Side-chain changes in a minibinder against a DUF1493 family protein

The target, a DUF1493 family protein from Rosenbergiella nectarea: MKKINISDDKALQDTFESEDLAALVNDLLSELNIDCENFNMLKYFPWKTKSFFYRHPDNTGKTPLSLRMFVESAKAGRWLYD

The starting binder, 90 residues long: NSPADKKAVIKFYKEVAGLARKFMQGPIKDDMQVDLKEAEKLIKEVESIIRRLEKVVKKSDDPDFKELYNRARGLHKFMMMIYNKAKANQ

A model of the two together, with the target as the first chain:
Amino acid sequence: MKKINISDDKALQDTFESEDLAALVNDLLSELNIDCENFNMLKYFPWKTKSFFYRHPDNTGKTPLSLRMFVESAKAGRWLYD
Amino acid sequence: NSPADKKAVIKFYKEVAGLARKFMQGPIKDDMQVDLKEAEKLIKEVESIIRRLEKVVKKSDDPDFKELYNRARGLHKFMMMIYNKAKANQ
């Protein structure tokens, strides 16, 4: 049985467009029955992505989202990362 | 947009959501260990349902149908990201 190396996760915000990811986050919290009392969307969004004009985007005030965060929170039945 | 089409779209979305729950609870074990065979089975079931959902949504201008379709595709993409990371470590 092999482990996913989630400690090296790229931020989900770098993989998805922000509006699509925000909608996906809401669906994950709801459909995976994760109590979201501690979830603050402003902690994760808006997220600036690298582009031709933003070679070094600054997300200092935002926390990266990872696959592990959702898996562990789904197992716990509540959002674990406040 | 018929009542039957709306009922079908909602049913297909709920089936995808249910499979996403099974994916998070079954093939993903403690410490992020993934049963690739079990994960692949659930992903194939989701893909089958998304193809049926697409057929209904494609014939409609209803933004609610498109939104449910996009949500189902988002859940599928999330499952694929987990599967692909685990497969790369195989």
């Amino acid at each position: 049985m092999k482990k996913i190396n989630i400690s090296d996760d790229k931020a989900l915000q770098d993989t998805f467009e922000s509006e699509d990811l925000a909608a996906l986050v809401n669906d994950l919290l709801s459909e995976l029955n994760i109590d979201c009392e501690n979830f603050n969307m402003l902690k994760y969004f808006p997220w600036k992505t690298k582009s031709f004009f933003y070679r070094h985007p600054d997300n200092t005030g935002k926390t990266p989202l990872s696959l592990r965060m959702f898996v562990e929170s789904a197992k716990a039945g509540r959002w674990l990362y406040d | 947009n018929s009542p039957a089409d709306k009922k079908a779209v909602i049913k297909f979305y709920k089936e995808v959501a249910g499979l996403a729950r099974k994916f998070m609870q079954g093939p993903i074990k403690d410490d992020m260990q993934v049963d690739l065979k079990e994960a692949e089975k659930l992903i194939k079931e989701v893909e089958s349902i998304i193809r049926r959902l697409e057929k209904v949504v494609k014939k409609s201008d209803d933004p609610d149908f498109k939104e449910l379709y996009n949500r189902a595709r988002g859940l599928h993409k999330f499952m694929m990201m987990i599967y692909n990371k685990a497969k790369a470590n195989q």

The site combined a helical surface with the target's N-terminal tail. Binder helices 1 and 3 covered a hydrophobic patch that included target F16, L24, L28, L32, L67 and V71. At its rim, binder R21 and R71 formed salt bridges with target E31 and D27, and the binder loop after helix 1 ran alongside the tail. Below, target residues are always marked as such, and all others are the binder's. Structures and outcomes alike were computed, not measured, with each sequence change judged by how a structure prediction rated the interface.

1. The mutant R21Y, R71Y came out far behind the starting design in the prediction. R21 had made a salt bridge and a backbone hydrogen bond with target E31, and R71 a salt bridge with target D27. Tyrosine offers no positive charge to these acids, a plausible reason why no reliable complex emerged, though the two losses could not be separated.

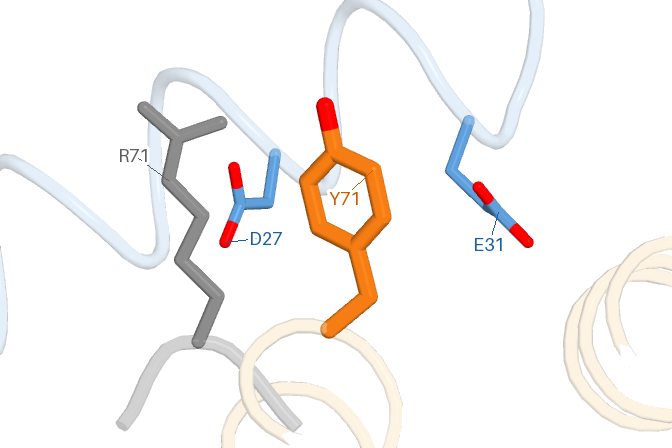
R71Y is shown with target D27 and E31, the old side chain in gray, the new one in orange and target residues in blue. Here and below, any dashes link polar atoms that lie close in one sampled model; the discussion ignores those that don't recur across predictions.

2. With M24Y, M81I and K85R, predicted binding was weaker than at the start. In helix 1, Y24 kept methionine's contact with target L32 but lost target V71. In helix 3, I81 kept target F16 but no longer reached target L12 or L67. R85 gained a salt bridge with target D8, which perhaps could not make up for the reduced hydrophobic coverage.

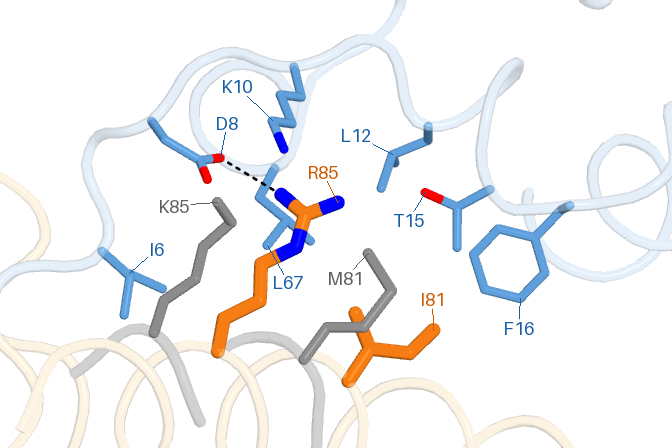
K85R and M81I are shown near target D8, L12, F16 and L67.

3. V34A, M81L and I82F together made predicted binding much weaker, and the binder could not be placed with confidence. Loop residue V34 had rested against target I4, while M81 and I82 both met target L67. All the replacements were hydrophobic, which suggested that shape also mattered somewhere among these positions.

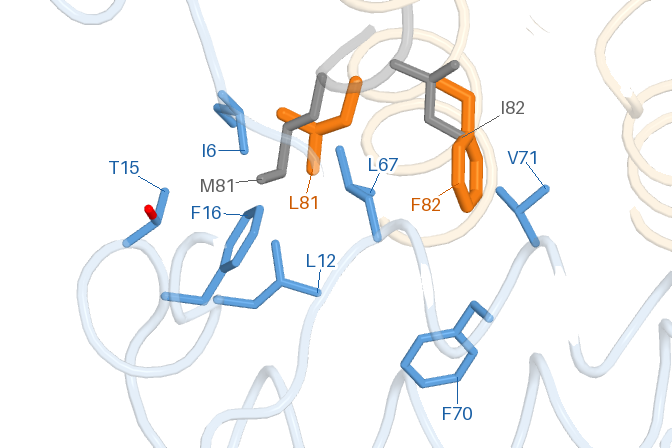
M81L and I82F are shown among target L12, F16, L67 and F70.

4. The prediction put L75G, I82T far behind the starting design. The smaller, more polar T82 only grazed target L67, against which isoleucine had sat closely. L75 had made just light contact with target L24 and L28, but glycine tends to destabilize a helix and may have loosened helix 3. R21 also lost its hydrogen bond to the backbone of target E31.

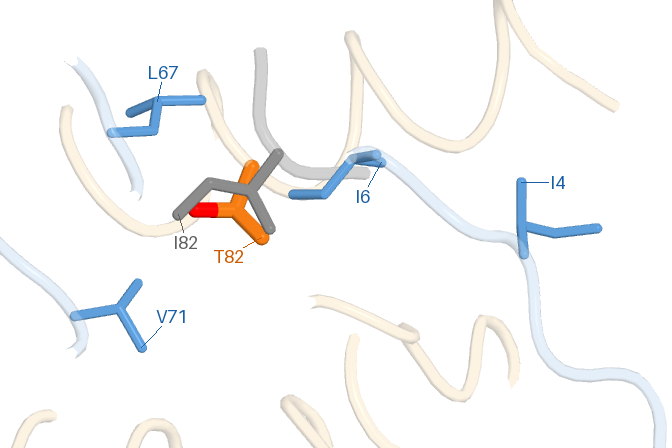
I82T is shown with target I4, I6, L67 and V71.

5. For M32L, V56I and E67D, predicted binding was stronger, and this mutant became the running best. Like methionine, L32 nestled against target I6, R68 and V71, but its backbone hydrogen bond was with target I6 instead of target I4. N89 also gained contact with target I4. Positions 56 and 67 had no lasting contact with the target, so an altered fit along the tail was the most visible explanation, although no substitution was tested alone.

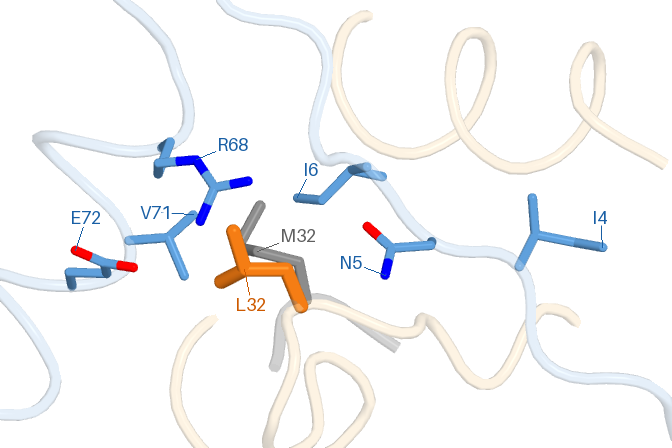
M32L is shown beside target I4, I6, R68 and V71.

6. L36I with G74I fell far behind the running best in the prediction. I36, in helix 2, settled against target I4, which leucine had only brushed. I74, in helix 3, met target D27 and E31, whereas glycine had lain lightly by target L24. M24 lost target L32, and R21 its hydrogen bond to target E31. In this model the new hydrophobic side chain at 74 faced acids, which may have disturbed the rim.

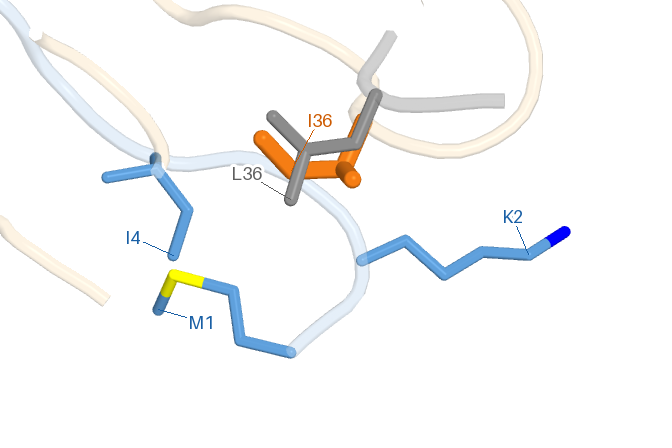
L36I is shown with target M1, K2 and I4.

7. Predicted binding was much weaker for V46A, G74I, which yielded no dependable complex. V46, in helix 2, had not engaged the target, so trimming it may have affected the binder's own packing. G74I added bulk near target L24, but without a trustworthy structure the contacts could not say which substitution was responsible.

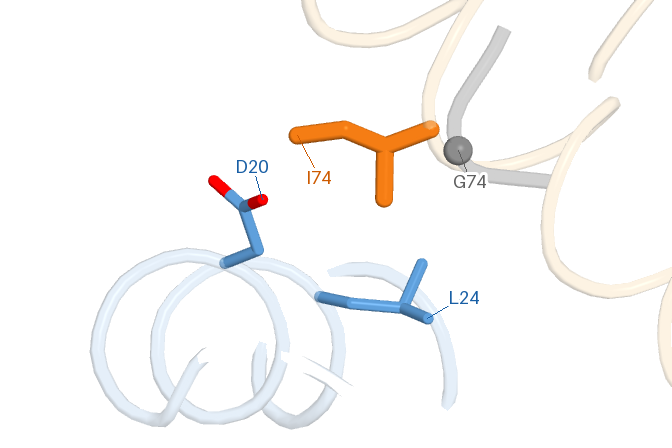
G74I is shown near target D20 and L24.

8. The mutant D31L, R71W also finished far behind in the prediction, with its placement left uncertain. Loop residue D31 had only skimmed target N5, whereas R71 had paired with target D27. As in mutant 1, an aromatic ring replaced that arginine, consistent with a need for positive charge there, though D31L may have contributed.

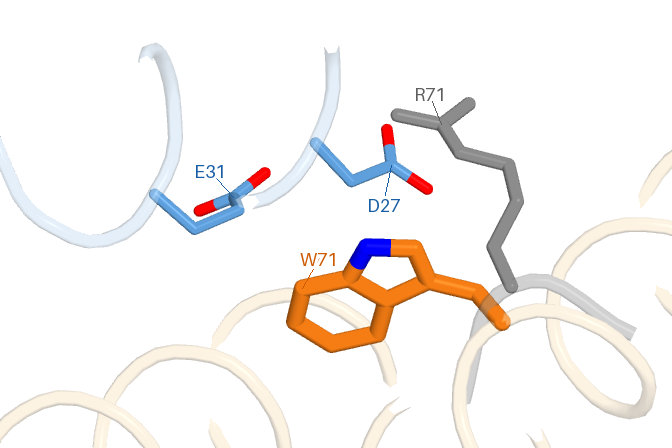
R71W, laid onto the earlier design's pose, is shown with target D27 and E31.

9. M24Y and D35I left predicted binding much weaker, with no credible docking. M24 had lain against target L32 and V71, and loop residue D35 against target M1. This was another setback involving Y24, hinting that a flexible methionine suited the patch better than a rigid ring, but D35I also removed a charge beside the lysine-rich tail.

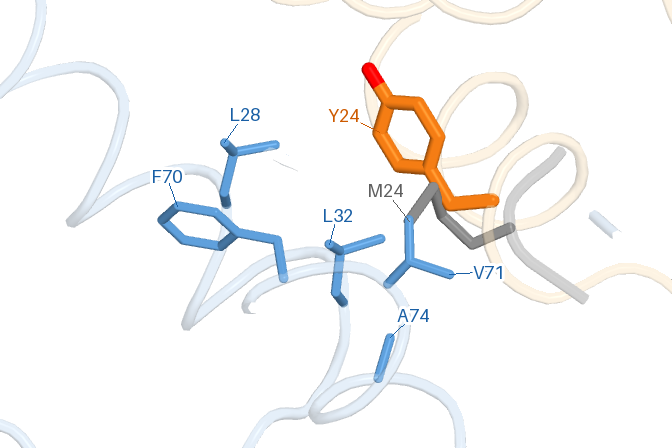
M24Y is shown among target L28, L32, V71 and A74.

10. Combining A17T, L36G and Q90N put the design far behind in the prediction, and no reliable complex formed. A17 had sat against target E31, while L36 and the terminal Q90 lay near target I4. Threonine could have crowded the first contact, and glycine could have frayed helix 2, but neither explanation was isolated.

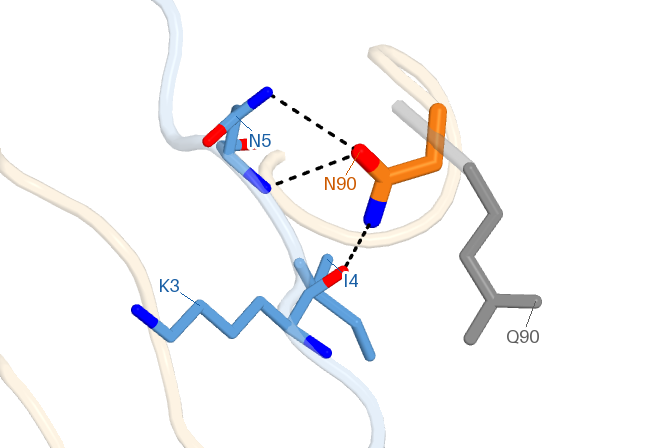
Q90N is shown beside target K3, I4 and N5.

11. With D30W, D31L and Q33Y, predicted binding was far weaker and the binder's position was unresolved. D30, at the end of helix 1, had formed a salt bridge with target K75, D31 had brushed target N5, and Q33 had lain along target K3 and I4. Making this whole polar stretch more hydrophobic at once may have upset the loop.

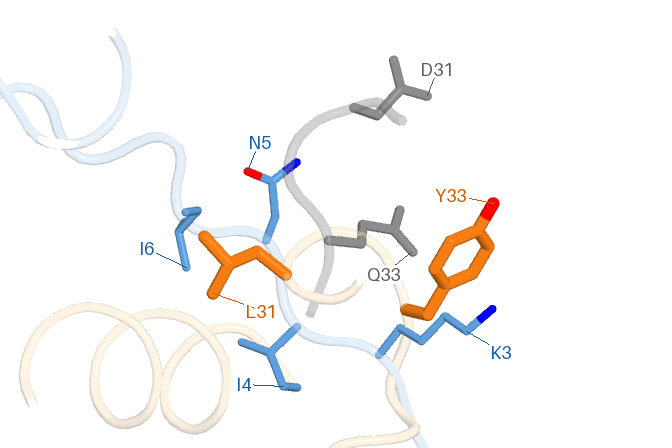
Q33Y and D31L, laid onto the earlier design's pose, are shown with target K3, I4, N5 and I6.

12. L36I with I50M came out ahead in the prediction and became the running best, retaining the substitutions of mutant 5. I36 again made firmer contact with target I4, while M50 stayed off the interface. Y13 moved its hydrogen bond from target E31 to target D27, and I28 gained target A74, although D30 lost its bridge to target K75. The snugger hydrophobic fit on the tail may have helped, but mutant 6 showed that L36I did not guarantee a gain.

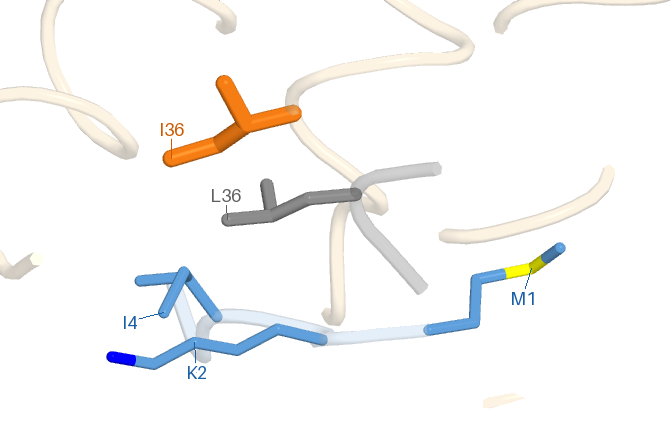
L36I is shown next to target M1, K2 and I4.

13. Predicted binding was much weaker after I10R, V46A and G74I. I74 now rested on target L24, a reasonable hydrophobic match, while Y13 lost its hydrogen bond to target D27 and D30 a salt bridge with target K3. Neither position 10 nor 46 engaged the target. The contacts explained little of so large a drop; losing hydrophobic bulk within the binder was one possibility, since mutant 7 also carried V46A.

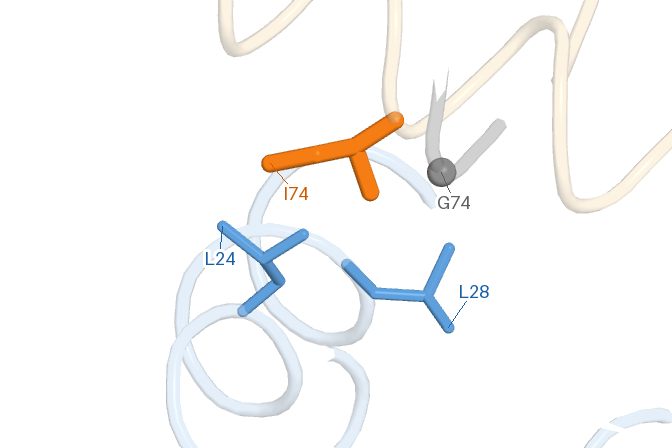
G74I is shown with target L24 and L28.

14. The mutant A17H, K77Y, N89M landed far behind in the prediction, without a trustworthy bound structure. A17 had been close against target E31, and K77 had lightly met target F16 and D20. N89 had hydrogen-bonded to the backbone of target N5, which a methionine side chain could not be expected to reproduce. Crowding by either new ring was also possible.

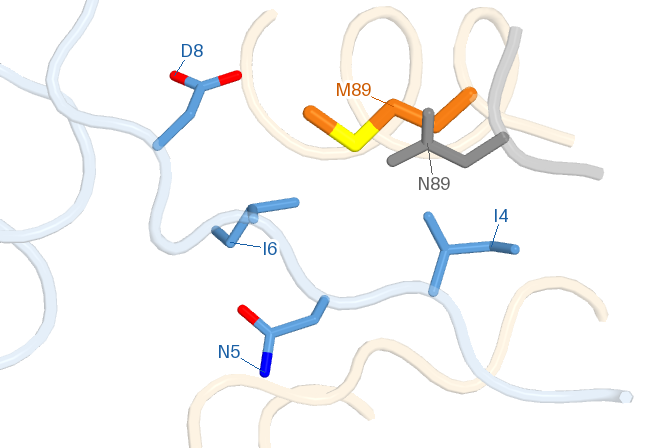
N89M is shown near target I4, N5, I6 and D8.

15. P27L, D30W and G74I gave stronger predicted binding, and all were carried into the running best. L27, like proline, only grazed target V71. W30 exchanged a salt bridge with target K3 for close contact with that residue, and I74 covered target D20 and L24. M24 gained target L28 and I28 gained target K75, while Y13 lost its hydrogen bond to target D27. Both D30W and G74I had appeared in mutants that fell behind, so their value seemed to depend on the accompanying substitutions. Replacing proline may have eased the end of helix 1.

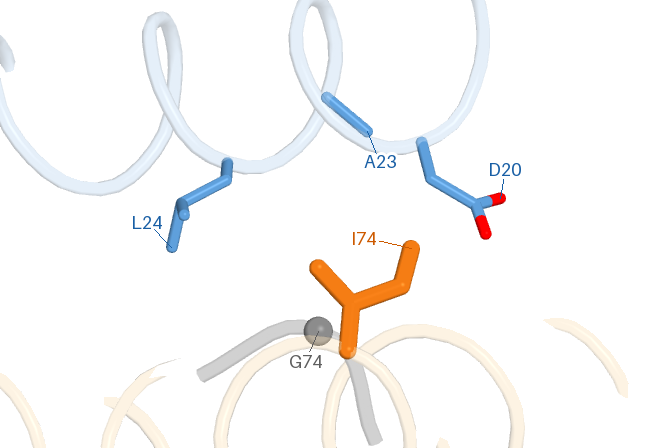
G74I is shown with target D20, A23 and L24.

16. For I74P, M81K, predicted binding was weaker than for the running best. P74 kept target D20 but lost target L24, and proline may also have strained helix 3. K81 hydrogen-bonded to the backbone of target T15 and met target F16, but gave up methionine's contact with target L12. As in mutant 2, a new polar interaction accompanied lost hydrophobic contacts and an overall decline.

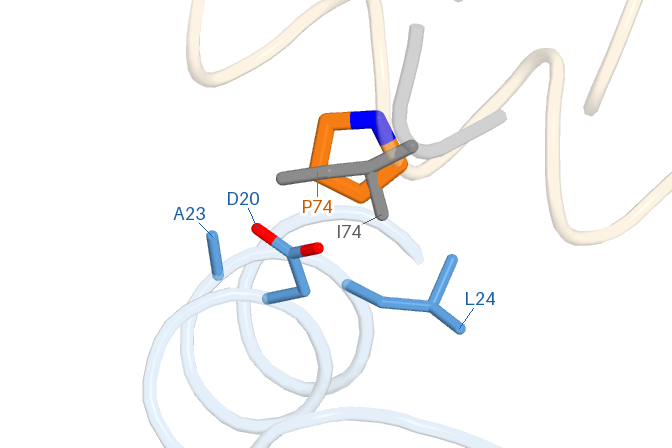
I74P is shown with target D20, A23 and L24.

17. R21F with D35W came out far behind in the prediction, and no convincing complex remained. R21 had formed a salt bridge with target E31, and D35 one with target K3. Uncharged rings could preserve neither pairing, a likely cause that echoed mutants 1 and 9.

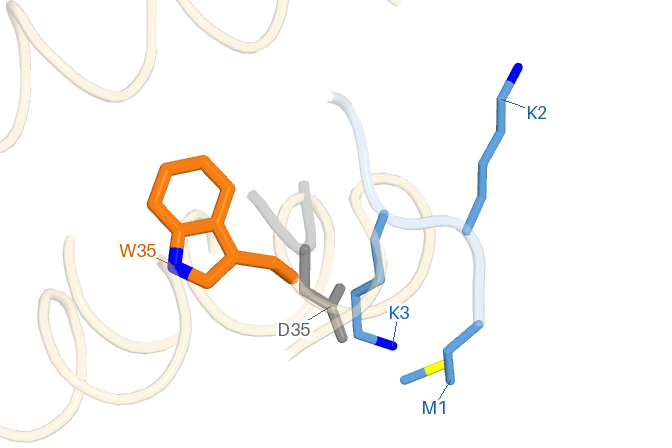
D35W, laid onto the earlier design's pose, is shown with target M1, K2 and K3.

The overall best was mutant 15, carrying P27L, D30W, M32L, L36I, I50M, V56I, E67D and G74I. It had a confidently modelled interface and came out far ahead of the start in the prediction.

Its sequence: NSPADKKAVIKFYKEVAGLARKFMQGLIKWDLQVDIKEAEKLIKEVESIMRRLEKIVKKSDDPDFKDLYNRARILHKFMMMIYNKAKANQ

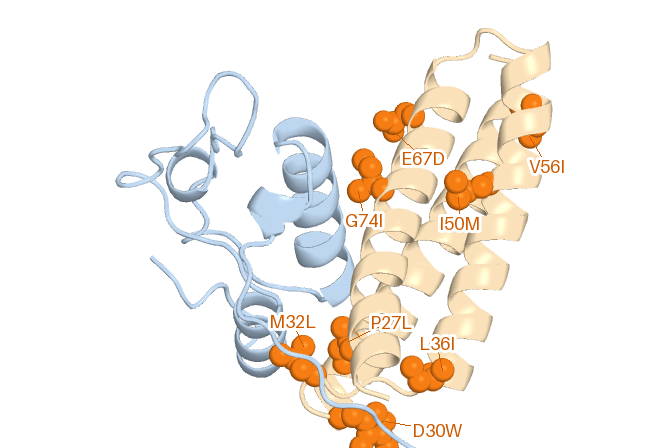
The whole final complex is shown with the target in pale blue, the binder in pale orange and side chains that differ from the start as orange spheres.

The predictions favored a binder that covered the hydrophobic patch while following the target's tail. On the patch, M24 and I28 met target L28, L32 and V71, and I74, F78, M81 and I82 spanned target L12, F16, L24 and L67. Along the tail, L32 and V34 made backbone hydrogen bonds with target I6 and I4, supported by aliphatic I36 against target I4 and polar N89 at the backbone of target N5. Around the rim, the favored design paired R21, R71 and R73 with target E31, D27 and D20, D31 with target R68 and K75, and D35 with target K3.

The predictions disfavored mutants with aromatics at 21, 24 or 71, hydrophobic replacements for D31 or D35, or larger residues at 17. Those that replaced M81 or I82, trimmed V46, or introduced glycine or proline into a helix also fell behind. Because every mutant combined substitutions, these preferences remained inferences, and the mixed results for I36, W30 and I74 argued for judging each side chain together with the rest of the design.